The target was the ParB N-terminal domain-containing protein of Faecalibacillus intestinalis.

Target sequence: MRLSVFGRSKSPPFQIKDDKEMFLLQESIEKYGILNLLIVRPVLDGYYEIISGHRRKYAAEKLGYRKVPVIIRVLG

Starting nanobody, numbered sequentially along the chain: EVQLVESGGGLVQTGDSLRLSCAASGSSLSTDSFAWFRQAPGKQRELVARVNSSGRTDYADFAKVRFTISRDTAKQTVYLQMSSLRPEDTAVYYCAVGVSNRIYWGQGTQVTVSS

Predicted complex (target, then binder):
């Protein structure tokens, strides 16, 4: 899924920090890819909102990824 | 054995430039990500800049304009060029490397910026 579809996503409920854990997450993604899929839901006009995986989305953006792997939840 | 040795710290004045060096052994710039972190007294250690094995760089917001991370893979050395230094940049600067999901630290080098 292209990162651009999250342009209407709300800010995460927590501050994402560039700490040692983020440094290790970025290295893991560079070596192994994103192994835990982001959970997203559709919103209007073909955009998606991140439900889970805000840290992985942040790390992928910092690494220059254009796309991330997702699970789409369509719940009523 | 992973070893990181920082050098180049010291006492400088506001507006000065300073270059830090990190000599690495037991790891490889061609396979591992390196970073500079800093820690001011009473504060948590924070990222300054990182560079991955392909040479792609990333910076903390406070560092984006004034600091440049670089490397010399032949010398196994990572650099931090700091310019327009301010008193709030006063900290111990640490080199770090990620190997097998573990972070290894150097001893740190003190940077003190006087007004």
């Amino acid at each position: 899924m292209r990162l651009s579809v999250f342009g209407r996503s709300k800010s995460p409920p927590f501050q994402i920090k560039d700490d040692k854990e983020m440094f290790l997450l970025q290295e893991s993604i560079e070596k192994y890819g994103i192994l835990n899929l982001l959970i997203v839901r559709p919103v209007l006009d073909g955009y998606y909102e991140i439900i889970s995986g805000h840290r992985r989305k942040y790390a992928a953006e910092k690494l220059g990824y254009r796309k991330v792997p997702v699970i789409i939840r369509v719940l009523g | 054995e992973v070893q990181l040795v920082e050098s180049g710290g010291g006492l400088v004045q506001t507006g000065d430039s300073l270059r830090l060096s990190c000599a690495a052994s037991g790891s490889s710039l061609s396979t591992d990500s390196f970073a500079w972190f800093r820690q001011a007294p009473g504060k948590q250690r924070e990222l300054v800049a990182r560079v991955n094995s392909s040479g792609r760089t990333d910076y903390a917001d406070f560092a984006k304009v004034r600091f440049t991370i670089s490397r010399d893979t032949a010398k196994q050395t990572v650099y931090l060029q700091m310019s327009s230094l301010r008193p709030e940049d006063t900290a111990v600067y640490y080199c770090a490397v990620g190997v097998s999901n573990r972070i290894y630290w150097g001893q740190g080098t003190q940077v003190t910026v006087s007004s």

All structures and binding outcomes here are computational predictions, and none has been measured.

## Mutant 1: N101Y/I103Y

Of the starting template and the N101Y/I103Y mutant, the template was by far the better predicted binder. In its CDR3, Ile103 had rested against target Phe23, while Asn101 only grazed target Leu24. With both tyrosines, the nanobody could not be placed reliably. Crowding near Phe23 is plausible, though neither swap was tested alone.

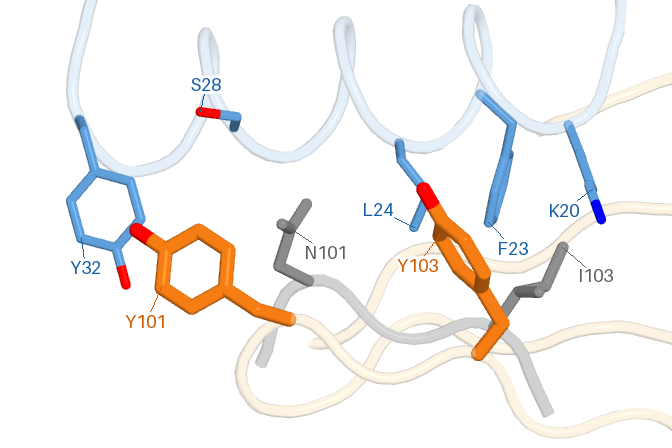
N101Y/I103Y overlaid on the template's pose, with old side chains gray, new ones orange, and target residues, including Phe23 and Leu24, blue. In every panel, a dashed line is a polar contact in that particular model; some don't hold up in repeat predictions, and the text doesn't count them.

## Mutant 2: S33G

S33G, set against the template, was a much weaker binder in the prediction. Ser33 of CDR1 had touched target Phe23 and hydrogen-bonded to target Glu30. Glycine removes the hydroxyl and frees the backbone, and either effect might explain why no convincing binding mode emerged.

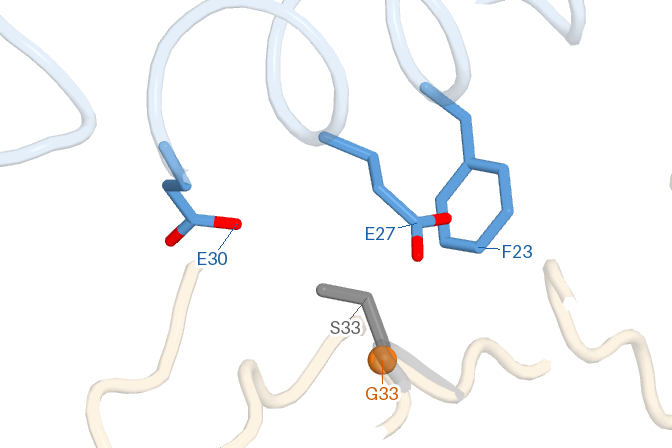
S33G overlaid on the template's pose, beside target Phe23, Glu27 and Glu30.

## Mutant 3: S33H/I103D

S33H/I103D left the modelled hold far looser than the template's. Both original side chains had lain against target Phe23, and the mutant had no dependable placement. Histidine may be too large for the serine's niche, and aspartate would bring a charge beside a hydrophobic ring; either could have been responsible.

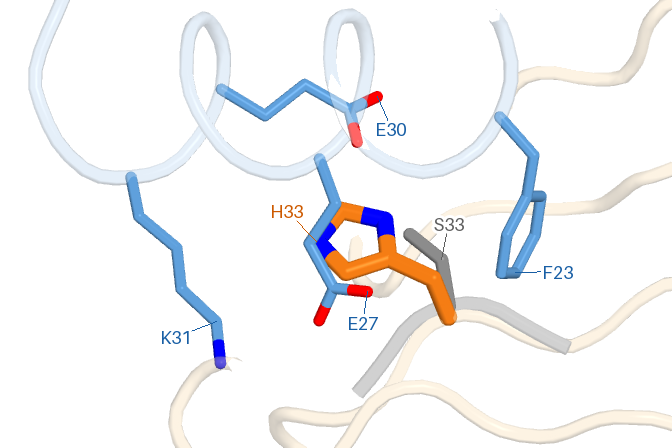
S33H superposed on the template's pose, with target Phe23, Glu27, Glu30 and Lys31.

## Mutant 4: D32N/R50Y

When D32N/R50Y was compared with the template, its predicted binding proved far inferior. Asp32 of CDR1 had formed a salt bridge with target Lys31. Arg50 of CDR2 had lain along target Phe23 and Gln26, hydrogen-bonding to the latter and pairing with target Glu30. The swaps removed both charges, which may be why the complex became uncertain.

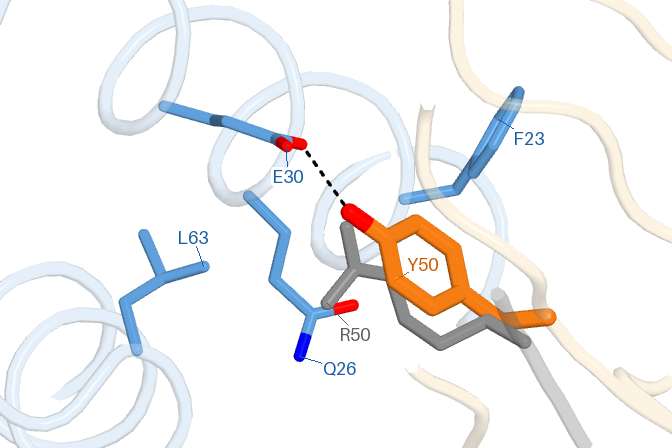
R50Y with target Phe23, Gln26, Glu30 and Leu63.

## Mutant 5: R56S/D58E

Between R56S/D58E and the template, neither was clearly the better predicted binder. In CDR2, Arg56 had hydrogen-bonded to the backbone of target Leu63, and Asp58 had paired with target Lys62. The mutant docked differently, with neither new residue keeping a consistent contact, so the contacts do not explain the tie. The template was kept.

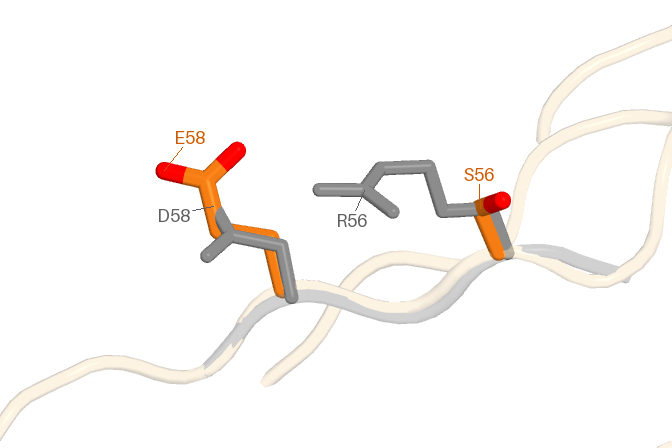
R56S/D58E with the template laid onto the new pose, where no target residue is near enough to draw.

## Mutant 6: G98S/N101L

G98S/N101L was predicted to be roughly equivalent to the template. Both CDR3 positions had only skimmed the target. Now Ser98 met target Phe23 and Glu27, and Leu101 reached target Glu27, Ser28 and Tyr32. The backbone of binder Tyr59 gained a hydrogen bond to target Lys62, while binder Arg50 lost its bond to target Gln26. Gains and losses may have cancelled, and the swaps were dropped.

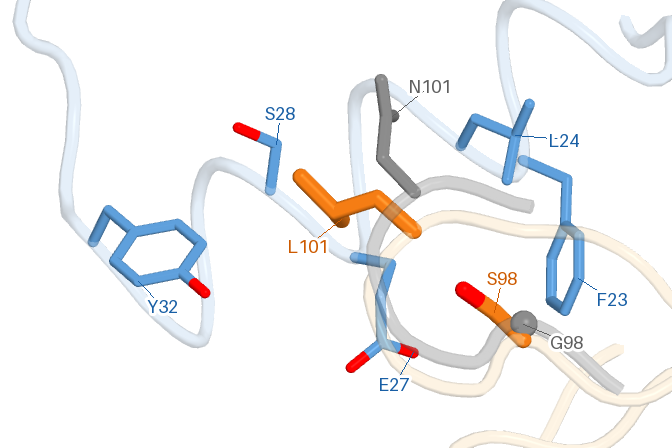
G98S/N101L with target Phe23, Leu24, Glu27, Ser28 and Tyr32.

## Mutant 7: N101R

N101R left the computed hold about as it was, and the template stayed. Asn101 had brushed target Leu24, and arginine merely brushed target Leu24 and Tyr32. The new charge found no acidic partner, so it presumably had little to add.

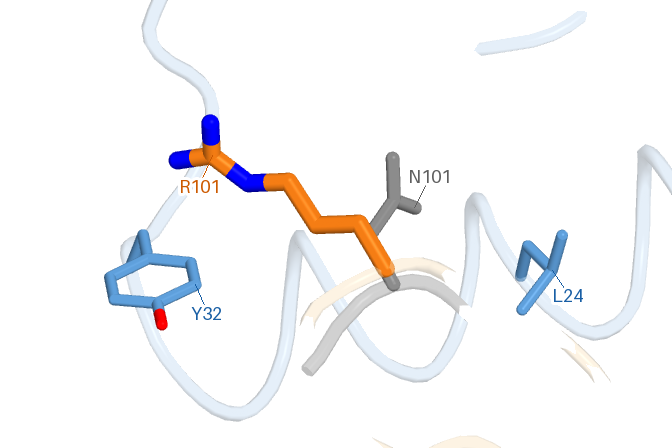
N101R near target Leu24 and Tyr32.

## Mutant 8: S33N/R102N

Against the template, the predicted binding of S33N/R102N was far poorer, with no trustworthy docking. Arg102 of CDR3 had hardly reached target Leu24, whereas binder Ser33 had engaged target Phe23 and Glu30. Given S33G, I would suspect that the serine's particular size and hydroxyl mattered, although this pair does not isolate it.

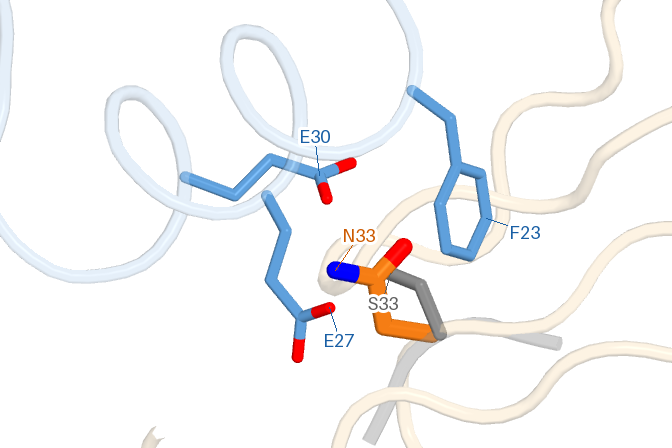
S33N overlaid on the template's pose, with target Phe23, Glu27 and Glu30.

## Mutant 9: D32P/F34W

Of the template and D32P/F34W, the better predicted binder was the template. In CDR1, Asp32 had paired with target Lys31, and Phe34 had scarcely touched target Phe23. The mutant's placement was too uncertain to read contacts from. A rigid proline or a bulkier ring might have distorted the loop around binder Ser33.

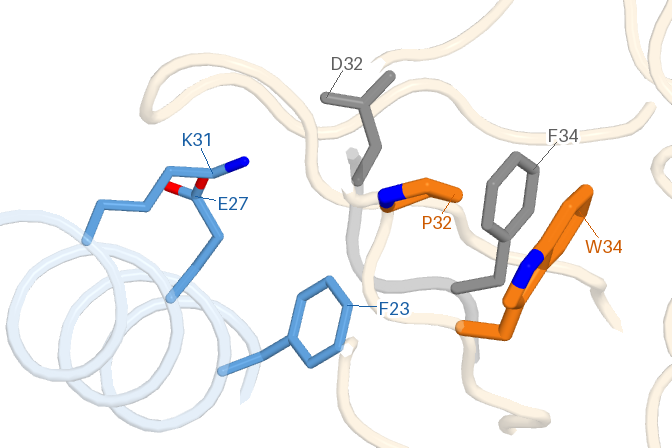
D32P/F34W with target Phe23, Glu27 and Lys31.

## Mutant 10: R50M

R50M was modelled as a far weaker binder than the template, and gave no reliable complex. Methionine can mimic the aliphatic stem that had lain on target Phe23, but cannot replace the salt bridge to target Glu30 or donate a hydrogen bond to target Gln26. This lone swap suggests that the arginine's charged head was important.

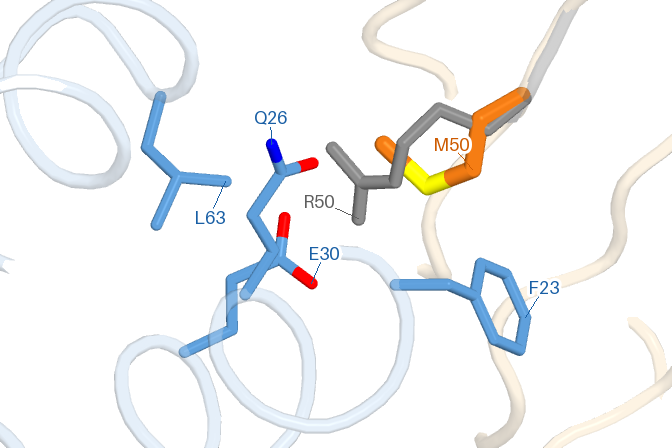
R50M superposed on the template's pose, with target Phe23, Gln26, Glu30 and Leu63.

## Mutant 11: R102K

R102K left the predicted grip much like the template's and was not retained. Lysine kept the positive charge and, like arginine, only grazed target Leu24. A tie makes sense for a conservative swap at the rim of the interface.

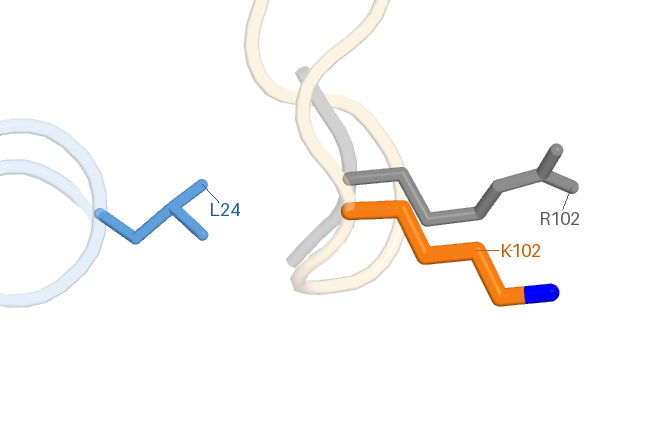
R102K beside target Leu24.

## Mutant 12: D32R

When D32R was set against the template, its computed binding was essentially indistinguishable. Asp32 had paired with target Lys31 while sitting near the like-charged target Glu27. Arginine leaned on Lys31, exchanging one likely repulsion for another. Binder Ile103 also picked up target Lys20 and Leu24, but with no net gain the template stood.

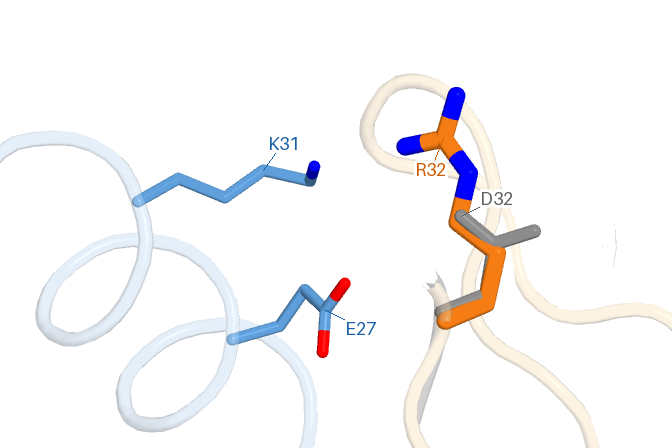
D32R with target Glu27 and Lys31.

## Mutant 13: G98I/N101G

Between the template and G98I/N101G, the mutant was the better predicted binder, and it became the new template. Gly98 had only skimmed Phe23, Leu24 and Glu27 on the target helix; isoleucine settled against them. Gly101 stayed marginal at target Leu24.

Elsewhere, target Lys62 gained a hydrogen bond with the backbone of binder Tyr59 and a salt bridge with binder Asp61, and binder Ile103 reached target Lys20. Binder Asp32 lost both its charge interactions, and binder Ser33 came off Phe23. Hydrophobic filling by Ile98 seems the likeliest explanation, since the small, polar Ser98 had accompanied only a tie, but Gly101 may have contributed.

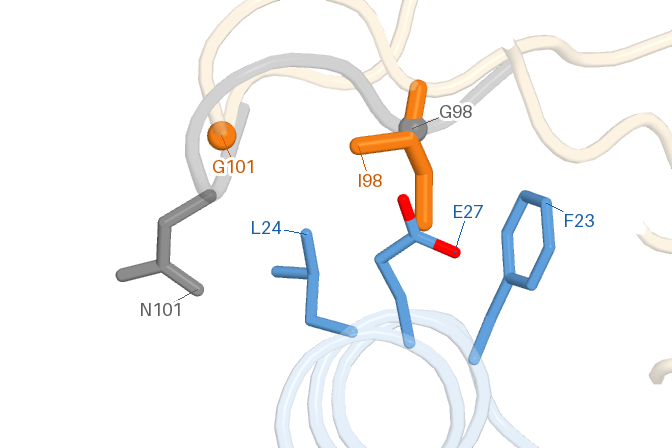
G98I/N101G with target Phe23, Leu24 and Glu27.

## Mutant 14: A96T/I103V

A96T/I103V left the modelled hold looser than that of the new template. At CDR3 position 96, threonine touched target Phe23 as lightly as alanine had. Ile103 had spanned target Lys20, Phe23 and Leu24, but the shorter valine kept only Leu24. Binder Ser33 regained Phe23 while losing a hydrogen bond it had by then formed with target Glu27, and binder Asp58 moved against target Lys62. Reduced packing at 103 is a plausible cause, though the swaps were not separated.

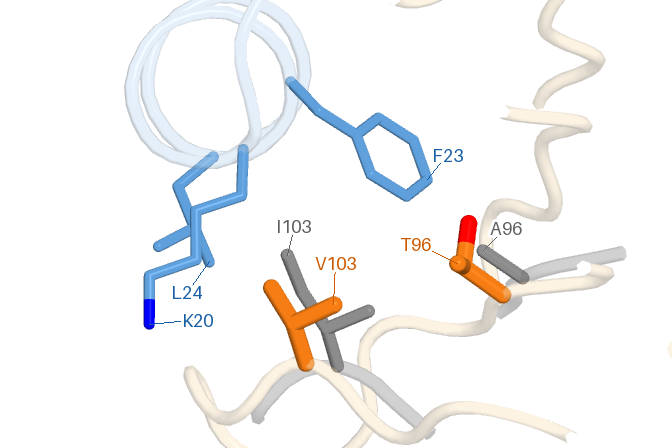
A96T/I103V with target Lys20, Phe23 and Leu24.

## Mutant 15: D58T

Compared with the template, D58T showed superior predicted binding and was carried forward. Asp58 of CDR2 had been making only glancing contact with target Gln26, Lys62 and Leu63. Threonine hydrogen-bonded to Gln26 and nestled against Lys62 and Leu63, suggesting that a hydroxyl and a methyl suited this partly nonpolar spot better than a carboxylate.

Binder Arg50 exchanged its Gln26 hydrogen bond for a salt bridge with target Glu27. Binder Arg56 lost its packing against Leu63, and binder Lys64 no longer sat near the like-charged Lys62.

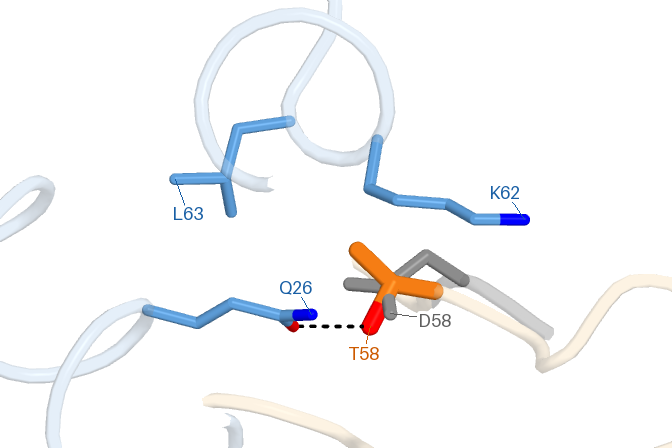
D58T with target Gln26, Lys62 and Leu63.

## Mutant 16: R50F/A96Y

Of the updated template and R50F/A96Y, the template was predicted to bind far better. Binder Arg50 had covered target Phe23 and Gln26 and paired with target Glu27 and Glu30, while binder Ala96 just reached Phe23. The mutant could not be docked with confidence. Losing the charge was probably costly, as with R50M, and tyrosine may have added crowding.

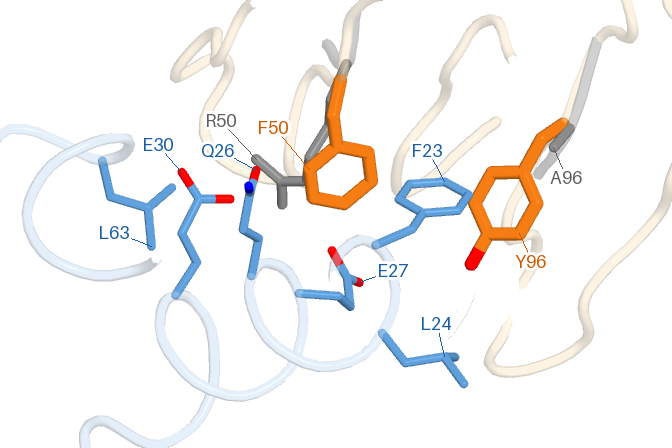
R50F/A96Y overlaid on the template's pose, with target residues including Phe23, Gln26, Glu27 and Glu30.

## What the target wants

The best design was G98I/N101G/D58T, predicted to bind far better than the start, with moderate confidence in its modelled interface.

Final sequence: EVQLVESGGGLVQTGDSLRLSCAASGSSLSTDSFAWFRQAPGKQRELVARVNSSGRTTYADFAKVRFTISRDTAKQTVYLQMSSLRPEDTAVYYCAVIVSGRIYWGQGTQVTVSS

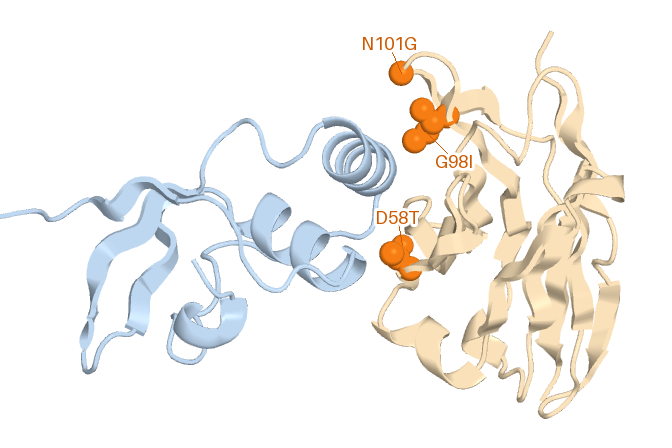
The whole final complex, with the target pale blue, the binder pale orange and the side chains that differ from the start as orange spheres.

The predictions favor a snug hydrophobic surround for target Phe23 and its helical neighbours Lys20 and Leu24, supplied by binder Ala35, Phe37, Ile98, Ile103 and Trp105. Beside it, target Glu27 and Glu30 call for positive charge and hydrogen-bond donors: arginine at binder position 50 and serine at 33, supported by Asn52. Toward target Gln26, Lys62 and Leu63, the models prefer a neutral threonine at binder position 58, with Arg56, the Tyr59 backbone and Asp61 adding polar contacts. Framework Leu47 holds target Asp18.

The predictions argue against replacing binder Arg50 or Ser33, since every such mutant fared far worse. They also disfavor aromatic, acidic or shorter residues at 103, and the D32P/F34W combination, though that evidence comes from paired swaps. Lone swaps to basic residues at the peripheral positions 32, 101 and 102 changed little. The predicted gains came when positions that had only skimmed the target acquired side chains that fitted its surface.